# Side-chain replacements in a nanobody against an Agrococcus glutamine amidotransferase domain protein

The starting design was a 112-residue nanobody, modelled against a largely helical patch of a glutamine amidotransferase domain-containing protein from Agrococcus. All structures and binding effects described here were computed, and none was tested experimentally.

Target sequence: MARSVLFIKHIEYETGGHATTLLSHLPTREAVFETAMPPLDEIAGIVITGGQMSAAEVDRYPSLQATAELALQAIDAEVPVLGICLGHQIIGRALGGVHREGVVDAVGILDIELLEPDPWLGDHVGPLGAMRWNSDVVSLPPGARLLASSATVDNDAFRYGSALGMQFHLEADDRVMRLWDSVASPTLSELRDADAVAEWRAHLATDETLLGVVERGFGAFAEACAARL

Starting nanobody: EVQLVESGGGLVQAGGSLRLSCVASGITSPPLAIAWYRQPPGNERDWVATILGSKPQYADSVKGRFTVSRDNAKNTLYLQMNSLEPEDTATYYCWDSLRYIWGQGTLVTVSS

The predicted pose of the binder on its target:
């Protein structure tokens, strides 16, 4: 029975950015708005990316509930799970975190504080300028370890067993940013009243700490998935 | 329709023990993640313990005194509470976080 890394997407045009690149040597498959998920014994790891809906809209988007259920099953079975932005909120909510809609206006490069090392975030502790694009948040799930916070958001990343959630877009590369700025309404550049793609490109070109977190983090996640192949 | 019903609350002396039950009905398989919360009089609900599959986690205030367990054949979650203190007085709720369903609650009063 062949296993693969499952990318769960809630926007059909979504790309995984750095996550896709750094996992490209492993078998992968996608679930886009799916409610019928692959059986867990066919899954080496799960990546849940962003979307435009609220994590709580499970009646309107049944795939959110199917994703949450699969994530809980994966955690129980110690299968690696990585949630980014919406994925962070889906996992956090499923684990008992409180989801709140529209309580922040986090747009662009914002400082977060990495509070302690984690295999999928690397050894850096301290500030990190990260891409943020969210208005919703999820509180720290009970029993989870807090990995990151910021001035406006208490739970920017958490660890719960084999799952890591991050509110910030560690996967964002130049291509992802150009895509988002071409298809979103409003675009990130419109929300910032500035060229968000150029700002991010410049940040990526010069921030070795961020690049290190990206490479070590997704690399370590890839190794965890590979161990289950 | 899925429902959660707590039972087993009552009055107990400090240092005593009590076992709470949470029965899930209207489902064909056991809830994967389920938790105990408590609401002390005049206060907000506080997390007590969660069991995900077979893996329990506990709030610091109850570690070593409380044990959560489950009987999947009966779709029942248990909370064994030992060495009870007056500060444990609260209405205790079970919660299915995946389905966002709360039980009705059961009152525990610990007298000194």
């Amino acid at each position: 029975m062949a296993r693969s890394v499952l990318f769960i997407k809630h926007i059909e045009y979504e790309t995984g950015g750095h996550a896709t690149t750094l996992l490209s040597h492993l078998p992968t498959r996608e679930a886009v708005f799916e409610t019928a998920m692959p059986p867990l014994d066919e899954i080496a790891g799960i990546v849940i990316t962003g979307g435009q809906m609220s994590a709580a809209e499970v009646d309107r988007y049944p795939s959110l509930q199917a994703t949450a259920e699969l994530a809980l099953q994966a955690i129980d079975a110690e299968v690696p799970v990585l949630g980014i932005c919406l994925g962070h909120q889906i996992i956090g909510r499923a684990l008992g975190g409180v989801h709140r809609e529209g309580v922040v206006d986090a747009v662009g490069i914002l400082d977060i504080e990495l509070l302690e090392p984690d295999p999928w975030l690397g050894d850096h502790v301290g500030p990190l300028g990260a891409m943020r694009w969210n208005s919703d948040v999820v509180s720290l799930p009970p029993g989870a370890r807090l990995l990151a916070s910021s001035a406006t958001v208490d739970n920017d990343a958490f660890r719960y067993g084999s799952a890591l959630g991050m509110q910030f877009h560690l996967e964002a590369d130049d291509r992802v940013m150009r895509l988002w700025d071409s298809v979103a309404s409003p675009t990130l550049s419109e929300l910032r009243d500035a060229d968000a793609v150029a700002e991010w490109r410049a940040h990526l070109a010069t921030d070795e700490t961020l690049l290190g977190v990206v490479e070590r983090g997704f690399g370590a996640f890839a190794e965890a998935c590979a161990a289950r192949l | 329709e899925v429902q959660l019903v707590e039972s087993g609350g009552g009055l107990v002396q400090a240092g005593g023990s009590l076992r709470l039950s949470c029965v899930a009905s209207g489902i064909t398989s056991p809830p994967l993640a389920i938790a105990w919360y408590r609401q002390p009089p005049g206060n907000e609900r506080d997390w007590v313990a969660t069991i995900l599959g077979s893996k329990p986690q506990y709030a610091d205030s109850v570690k070593g005194r409380f044990t959560v367990s489950r009987d999947n054949a009966k779709n029942t979650l248990y909370l064994q509470m030992n060495s009870l203190e007056p500060e444990d007085t609260a209405t205790y709720y079970c919660w299915d976080s995946l389905r966002y369903i709360w039980g009705q609650g059961t009152l525990v009063t610990v007298s000194s």

Numbering runs sequentially along each chain, with no antibody scheme. The binder's Leu32 (CDR1), Leu52 (CDR2) and Leu98 (CDR3) gathered around target Leu72. Binder Trp95, Ser97 and Tyr100 met the target stretch from Arg93 to Gly96, while binder Lys55 paired with target Glu78. Framework Trp47 and CDR2 Gln57 lay against the target loop carrying Gly143.

Each round was compared with the parent sequence, meaning the best design up to that point.

## Round 1: tyrosine 100 to asparagine

Binder Tyr100 rested against target Arg93. With asparagine there, predicted affinity was about level with the parent sequence, which was kept. Asn100 made no lasting contact, suggesting that the ring had contributed little.

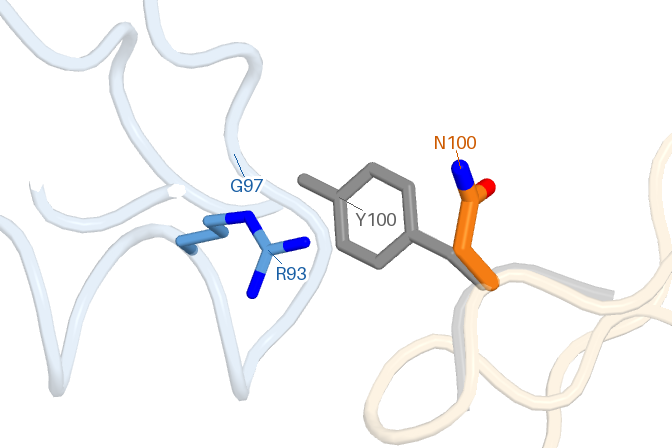
Tyrosine 100 to asparagine near target Arg93 and Gly97, with the old side chain in gray, the new one in orange and target residues in blue. Dashes in these pictures mark polar contacts in a single prediction; only those that persist from model to model count as bonds in the text.

## Round 2: lysine 55 to threonine

Binder Lys55 formed a salt bridge with target Glu78 and a hydrogen bond to the backbone of target Asp76. The computed consequence of threonine was preserved binding, and the parent stayed. Thr55 had no steady contact, and binder Gln57 lost touch with target Tyr160. The salt bridge seemed dispensable, perhaps because water competes well for such charges.

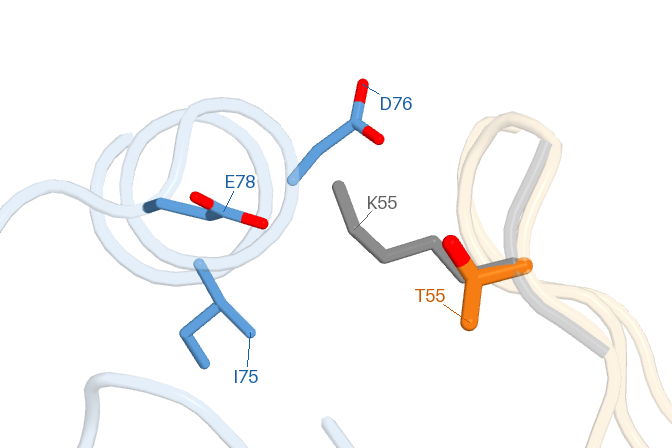
Lysine 55 to threonine, with target Ile75, Asp76 and Glu78.

## Round 3: lysine 55 to arginine

The same lysine, partner of target Glu78, next became arginine. This variant was predicted to perform on par with the parent and was not adopted. Arg55 kept the salt bridge but lacked the backbone hydrogen bond, again pointing to a tolerant position.

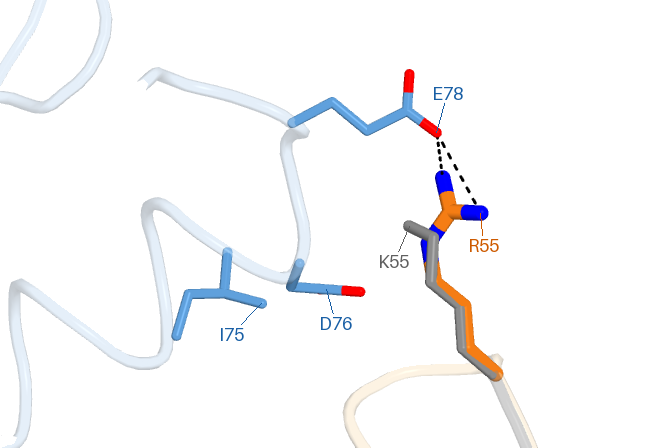
Lysine 55 to arginine, with target Ile75, Asp76 and Glu78.

## Round 4: leucine 32 to serine

Binder Leu32 lay against target Leu72 and Gln73. Once serine was introduced, the modelled interaction weakened sharply, so leucine stayed. Ser32 only grazed Leu72, and binder Leu98 lost its packing against target Gln65. A small polar side chain probably left too much of the helix's nonpolar surface uncovered.

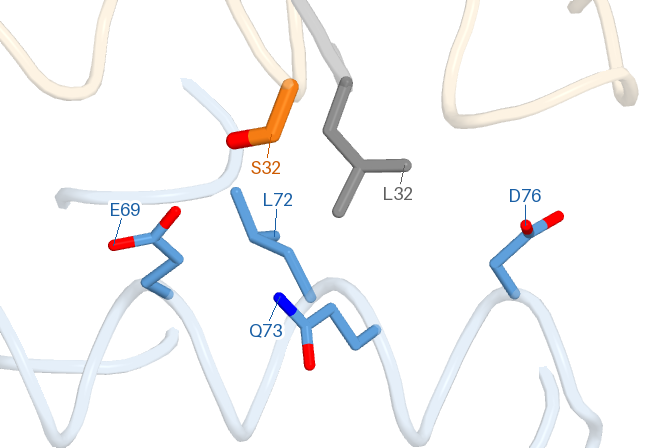
Leucine 32 to serine beside target Glu69, Leu72, Gln73 and Asp76.

## Round 5: leucine 98 to serine

Binder Leu98 stretched across target Gln65, Ala68, Glu69 and Leu72. After replacement with serine, the binder showed a loss in predicted affinity, and the parent was retained. The hydrogen bond from its backbone to Gln65 survived, but the side-chain packing vanished. A new contact between binder Ala33 and target Leu72 apparently could not compensate.

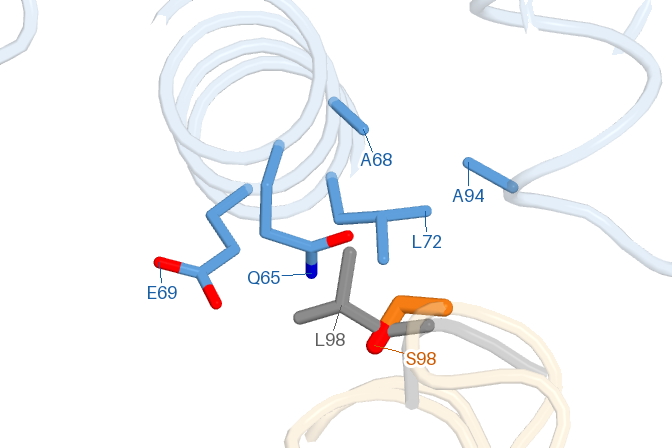
Leucine 98 to serine among target Gln65, Ala68, Glu69, Leu72 and Ala94.

## Round 6: leucine 52 to aspartate

Binder Leu52 sat on target Leu72 and Ile75. The predicted consequence of aspartate was greatly weakened binding, and it was discarded. The variant could not be placed reliably on the target, so its contacts are unknown. A charge would plausibly be costly against these hydrophobic residues, especially a negative one near target Asp76.

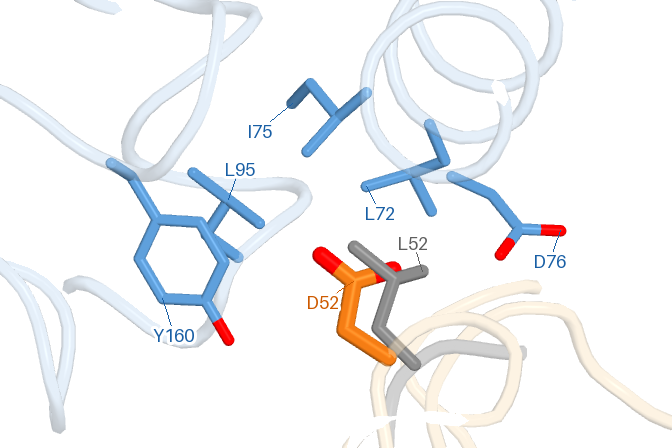
Leucine 52 to aspartate, overlaid on the earlier design's pose, with target Leu72, Ile75, Asp76, Leu95 and Tyr160.

## Round 7: arginine 99 to lysine

Binder Arg99 only brushed target Gln65. The lysine variant was predicted to perform better and became the parent sequence. Lys99 touched Gln65 just as lightly, so the contacts did not explain the gain.

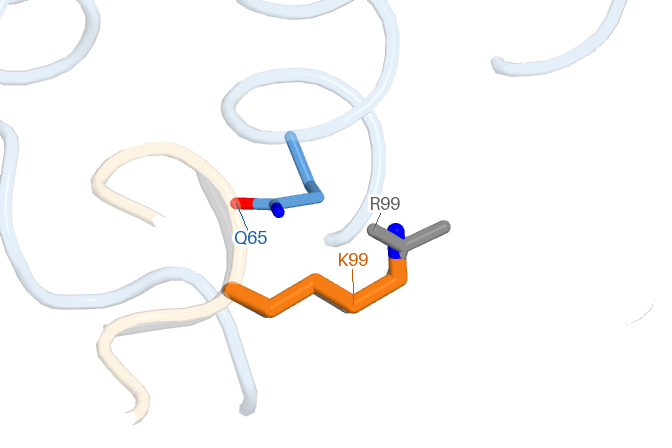
Arginine 99 to lysine near target Gln65.

## Round 8: glutamine 57 to asparagine

Binder Gln57 leaned on target Gly143 and Tyr160. With asparagine introduced, the modelled interaction persisted at about the same strength, and glutamine was kept. The shorter amide exchanged that packing for a hydrogen bond to the Gly143 backbone, seemingly an even trade.

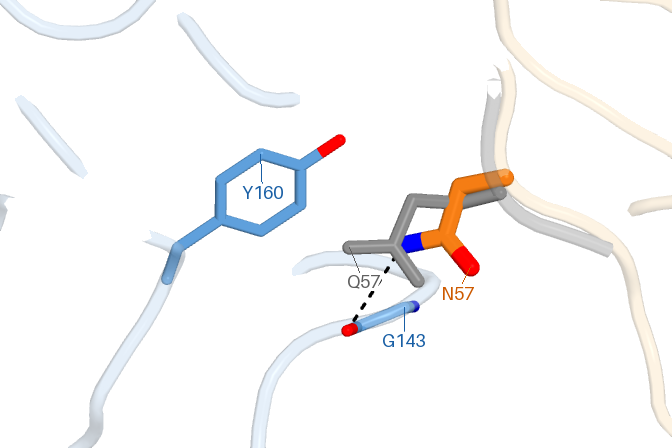
Glutamine 57 to asparagine, with target Gly143 and Tyr160.

## Round 9: alanine 33 to leucine

Binder Ala33 scarcely reached target Leu72. After replacement with leucine, the binder gained predicted affinity, and Leu33 joined Lys99 in the parent sequence. The new side chain nestled against target Leu72 and Leu95. Binder Leu52 also picked up target Asp76, and binder Tyr100 settled back against target Arg93. Leucine likely filled hydrophobic space that a methyl group had left open.

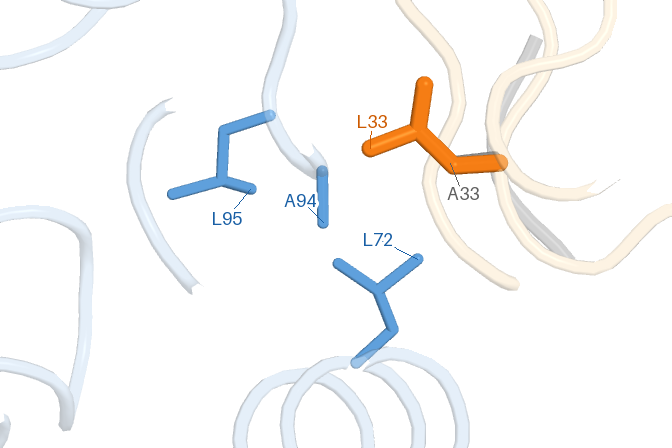
Alanine 33 to leucine beside target Leu72, Ala94 and Leu95.

## Round 10: serine 97 to isoleucine

Binder Ser97 hydrogen-bonded to the backbone of target Ala94. The computed result of isoleucine was much weaker binding, so serine stayed. Ile97 contacted target Leu95 and Gly96, but the hydrogen bond was gone. Several other contacts shifted, with binder Leu52 coming off target Leu72 and binder Leu32 reaching target Asp76. The missing hydroxyl, the added bulk or both may have unsettled the fit.

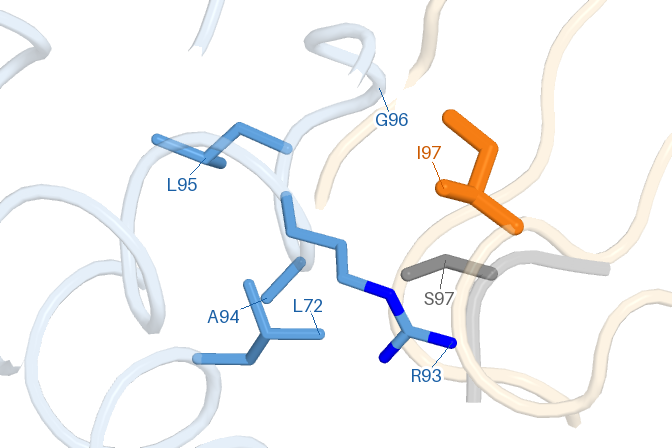
Serine 97 to isoleucine among target Leu72, Arg93, Ala94, Leu95 and Gly96.

## Round 11: glutamine 57 to asparagine alongside Leu33

Binder Gln57, still against target Gly143 and Tyr160, was shortened again in the newer parent. The variant was predicted to perform about equally and was not carried forward. Asn57 made the same backbone hydrogen bond to Gly143, so binder Leu33 did not appear to alter the trade.

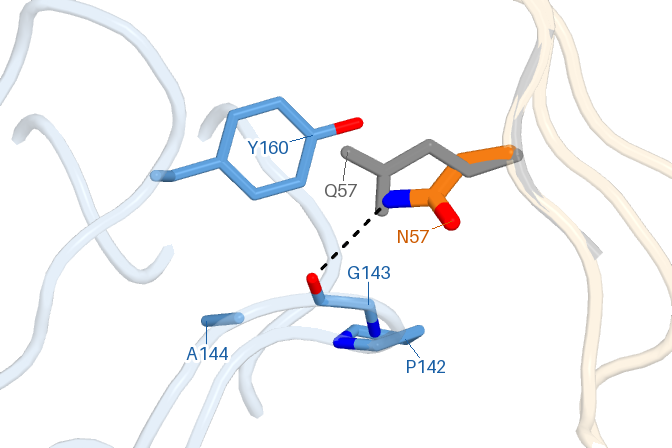
Glutamine 57 to asparagine, with target Pro142, Gly143, Ala144 and Tyr160.

## Round 12: serine 29 to lysine

Binder Ser29, in CDR1, had no stable contact with the target. Once lysine was introduced, the predicted interaction was essentially as strong as before, and the parent stood. Lys29 did form a salt bridge with target Glu69, but the cost of desolvating and ordering a flexible charged side chain may have cancelled the benefit.

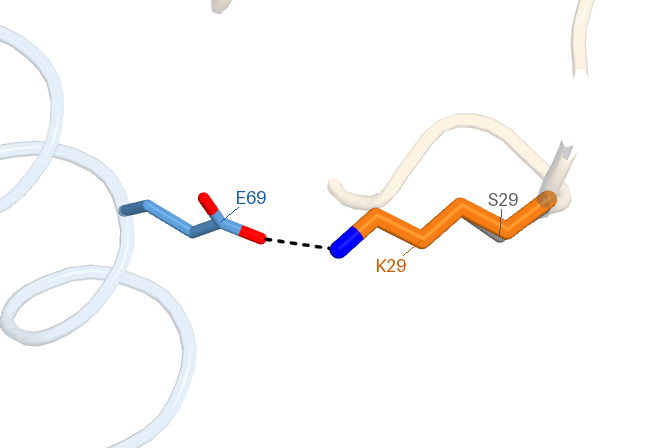
Serine 29 to lysine near target Glu69.

## Round 13: isoleucine 34 to leucine, glutamine 57 to asparagine, lysine 99 to glycine and tyrosine 100 to aspartate

These four binder replacements came together. Beforehand, Ile34 had no steady target contact, Gln57 met target Gly143 and Tyr160, Lys99 skimmed target Gln65, and Tyr100 rested on target Arg93. The combination showed a gain in predicted affinity and became the parent sequence.

Asn57 both hydrogen-bonded to the Gly143 backbone and packed against that residue, while Leu34, Gly99 and Asp100 made no lasting target contact. No single replacement can take the credit. Asn57 alone had been neutral twice, so effects on loop shape or charge may have mattered, but the contacts did not settle this.

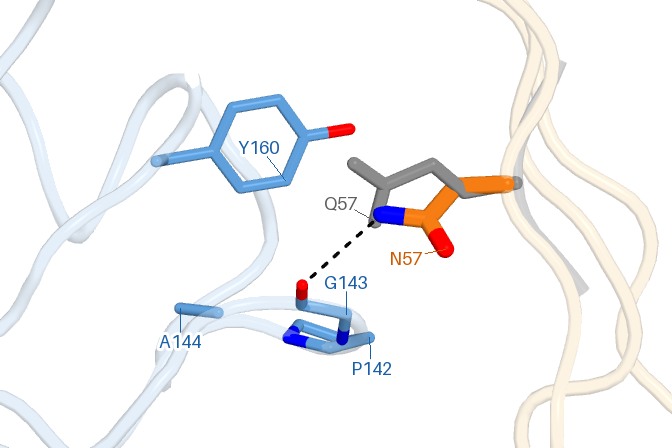
Glutamine 57 to asparagine, one of this round's replacements, with target Pro142, Gly143, Ala144 and Tyr160.

## Round 14: leucine 33 to tyrosine

Binder Leu33 touched target Leu72 and Leu95. The modelled consequence of tyrosine was weakened binding, and leucine was retained. Tyr33 kept both contacts and added a hydrogen bond to the backbone of target Leu95. The contacts alone did not explain the loss, though a rigid ring may have fitted this space less comfortably.

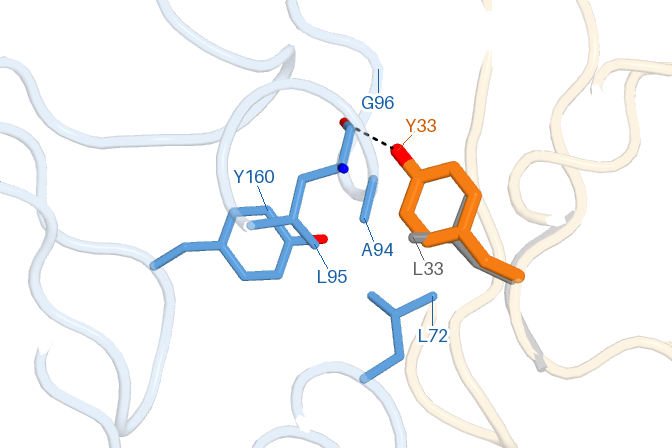
Leucine 33 to tyrosine among target Leu72, Ala94, Leu95, Gly96 and Tyr160.

## Round 15: leucine 52 to tyrosine

Binder Leu52 now covered target Leu72, Ile75 and Asp76. The tyrosine variant was predicted to perform far worse than the parent and was dropped. Tyr52 kept those partners, reached target Tyr160 and hydrogen-bonded to the Leu72 backbone. However, binder Trp47 lost target Gly143, and binder Lys55 switched its salt bridge from target Glu78 to Asp76. The larger ring probably pushed the surrounding interface into a poorer arrangement.

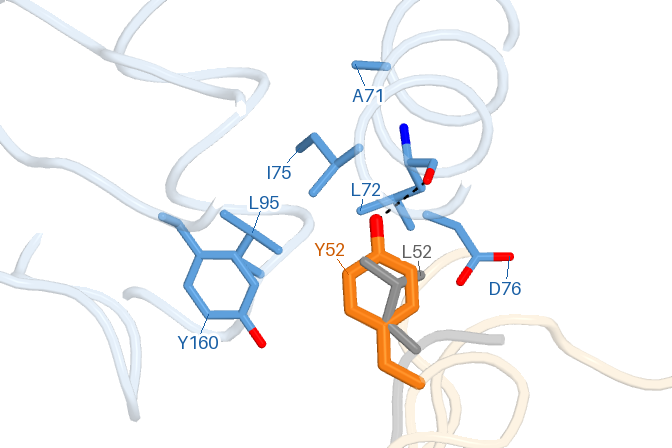
Leucine 52 to tyrosine among target Ala71, Leu72, Ile75, Asp76, Leu95 and Tyr160.

## Round 16: leucine 52 to isoleucine

The same leucine, on target Leu72, Ile75 and Asp76, was exchanged for its isomer. The computed interaction persisted at similar strength, and the parent was kept. Ile52 held Leu72 and gained target Tyr160 in place of the other two, suggesting that moderate size and nonpolar character mattered more than exact branching.

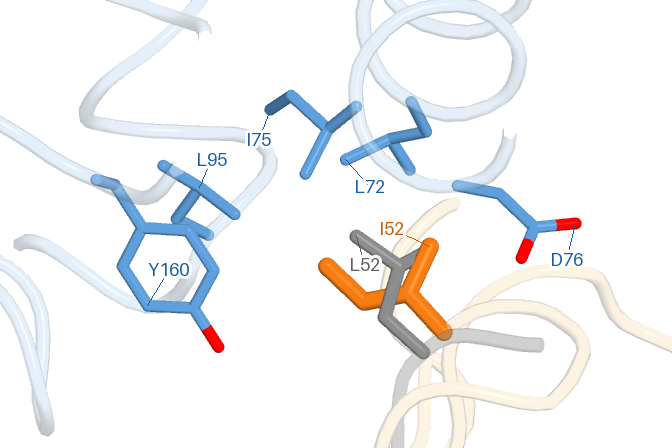
Leucine 52 to isoleucine, with target Leu72, Ile75, Asp76, Leu95 and Tyr160.

## The final design

The best design was the one from round 13, predicted to bind far better than the start. It carried alanine 33 to leucine, isoleucine 34 to leucine, glutamine 57 to asparagine, arginine 99 to glycine (by way of lysine) and tyrosine 100 to aspartate. Its interface was modelled with confidence.

Final nanobody: EVQLVESGGGLVQAGGSLRLSCVASGITSPPLLLAWYRQPPGNERDWVATILGSKPNYADSVKGRFTVSRDNAKNTLYLQMNSLEPEDTATYYCWDSLGDIWGQGTLVTVSS

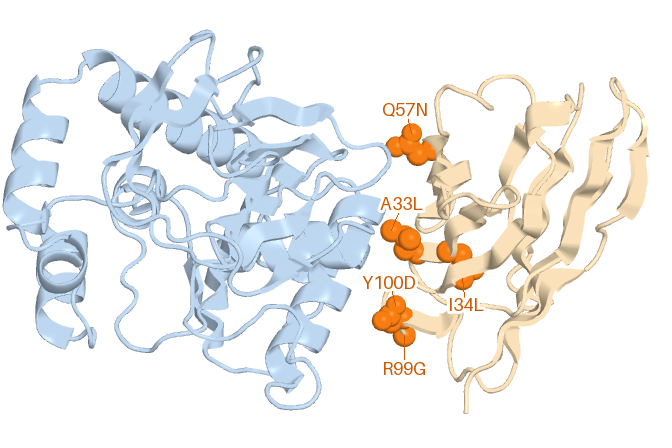
The final complex, with the target in pale blue, the binder in pale orange and side chains that differ from the start as orange spheres.

## What this target wants from a binder

The predictions favor medium-sized aliphatic side chains around target Leu72: leucine at binder positions 32, 33 and 98, and leucine or isoleucine at 52. They also favor keeping the small binder Ser97, bonded to the backbone of target Ala94. Binder Trp47 and Trp95 remained in contact but were never varied, so their importance is untested.

Binder positions 29, 55, 57, 99 and 100 accepted changes, and salt bridges to target Glu69 or Glu78 made little predicted difference. The replacements to avoid, on these predictions, are serine at 32 or 98, aspartate at 52, tyrosine at 33 or 52, and isoleucine at 97. Around this hydrophobic patch, a side chain of suitable size appeared to be worth more than extra contacts.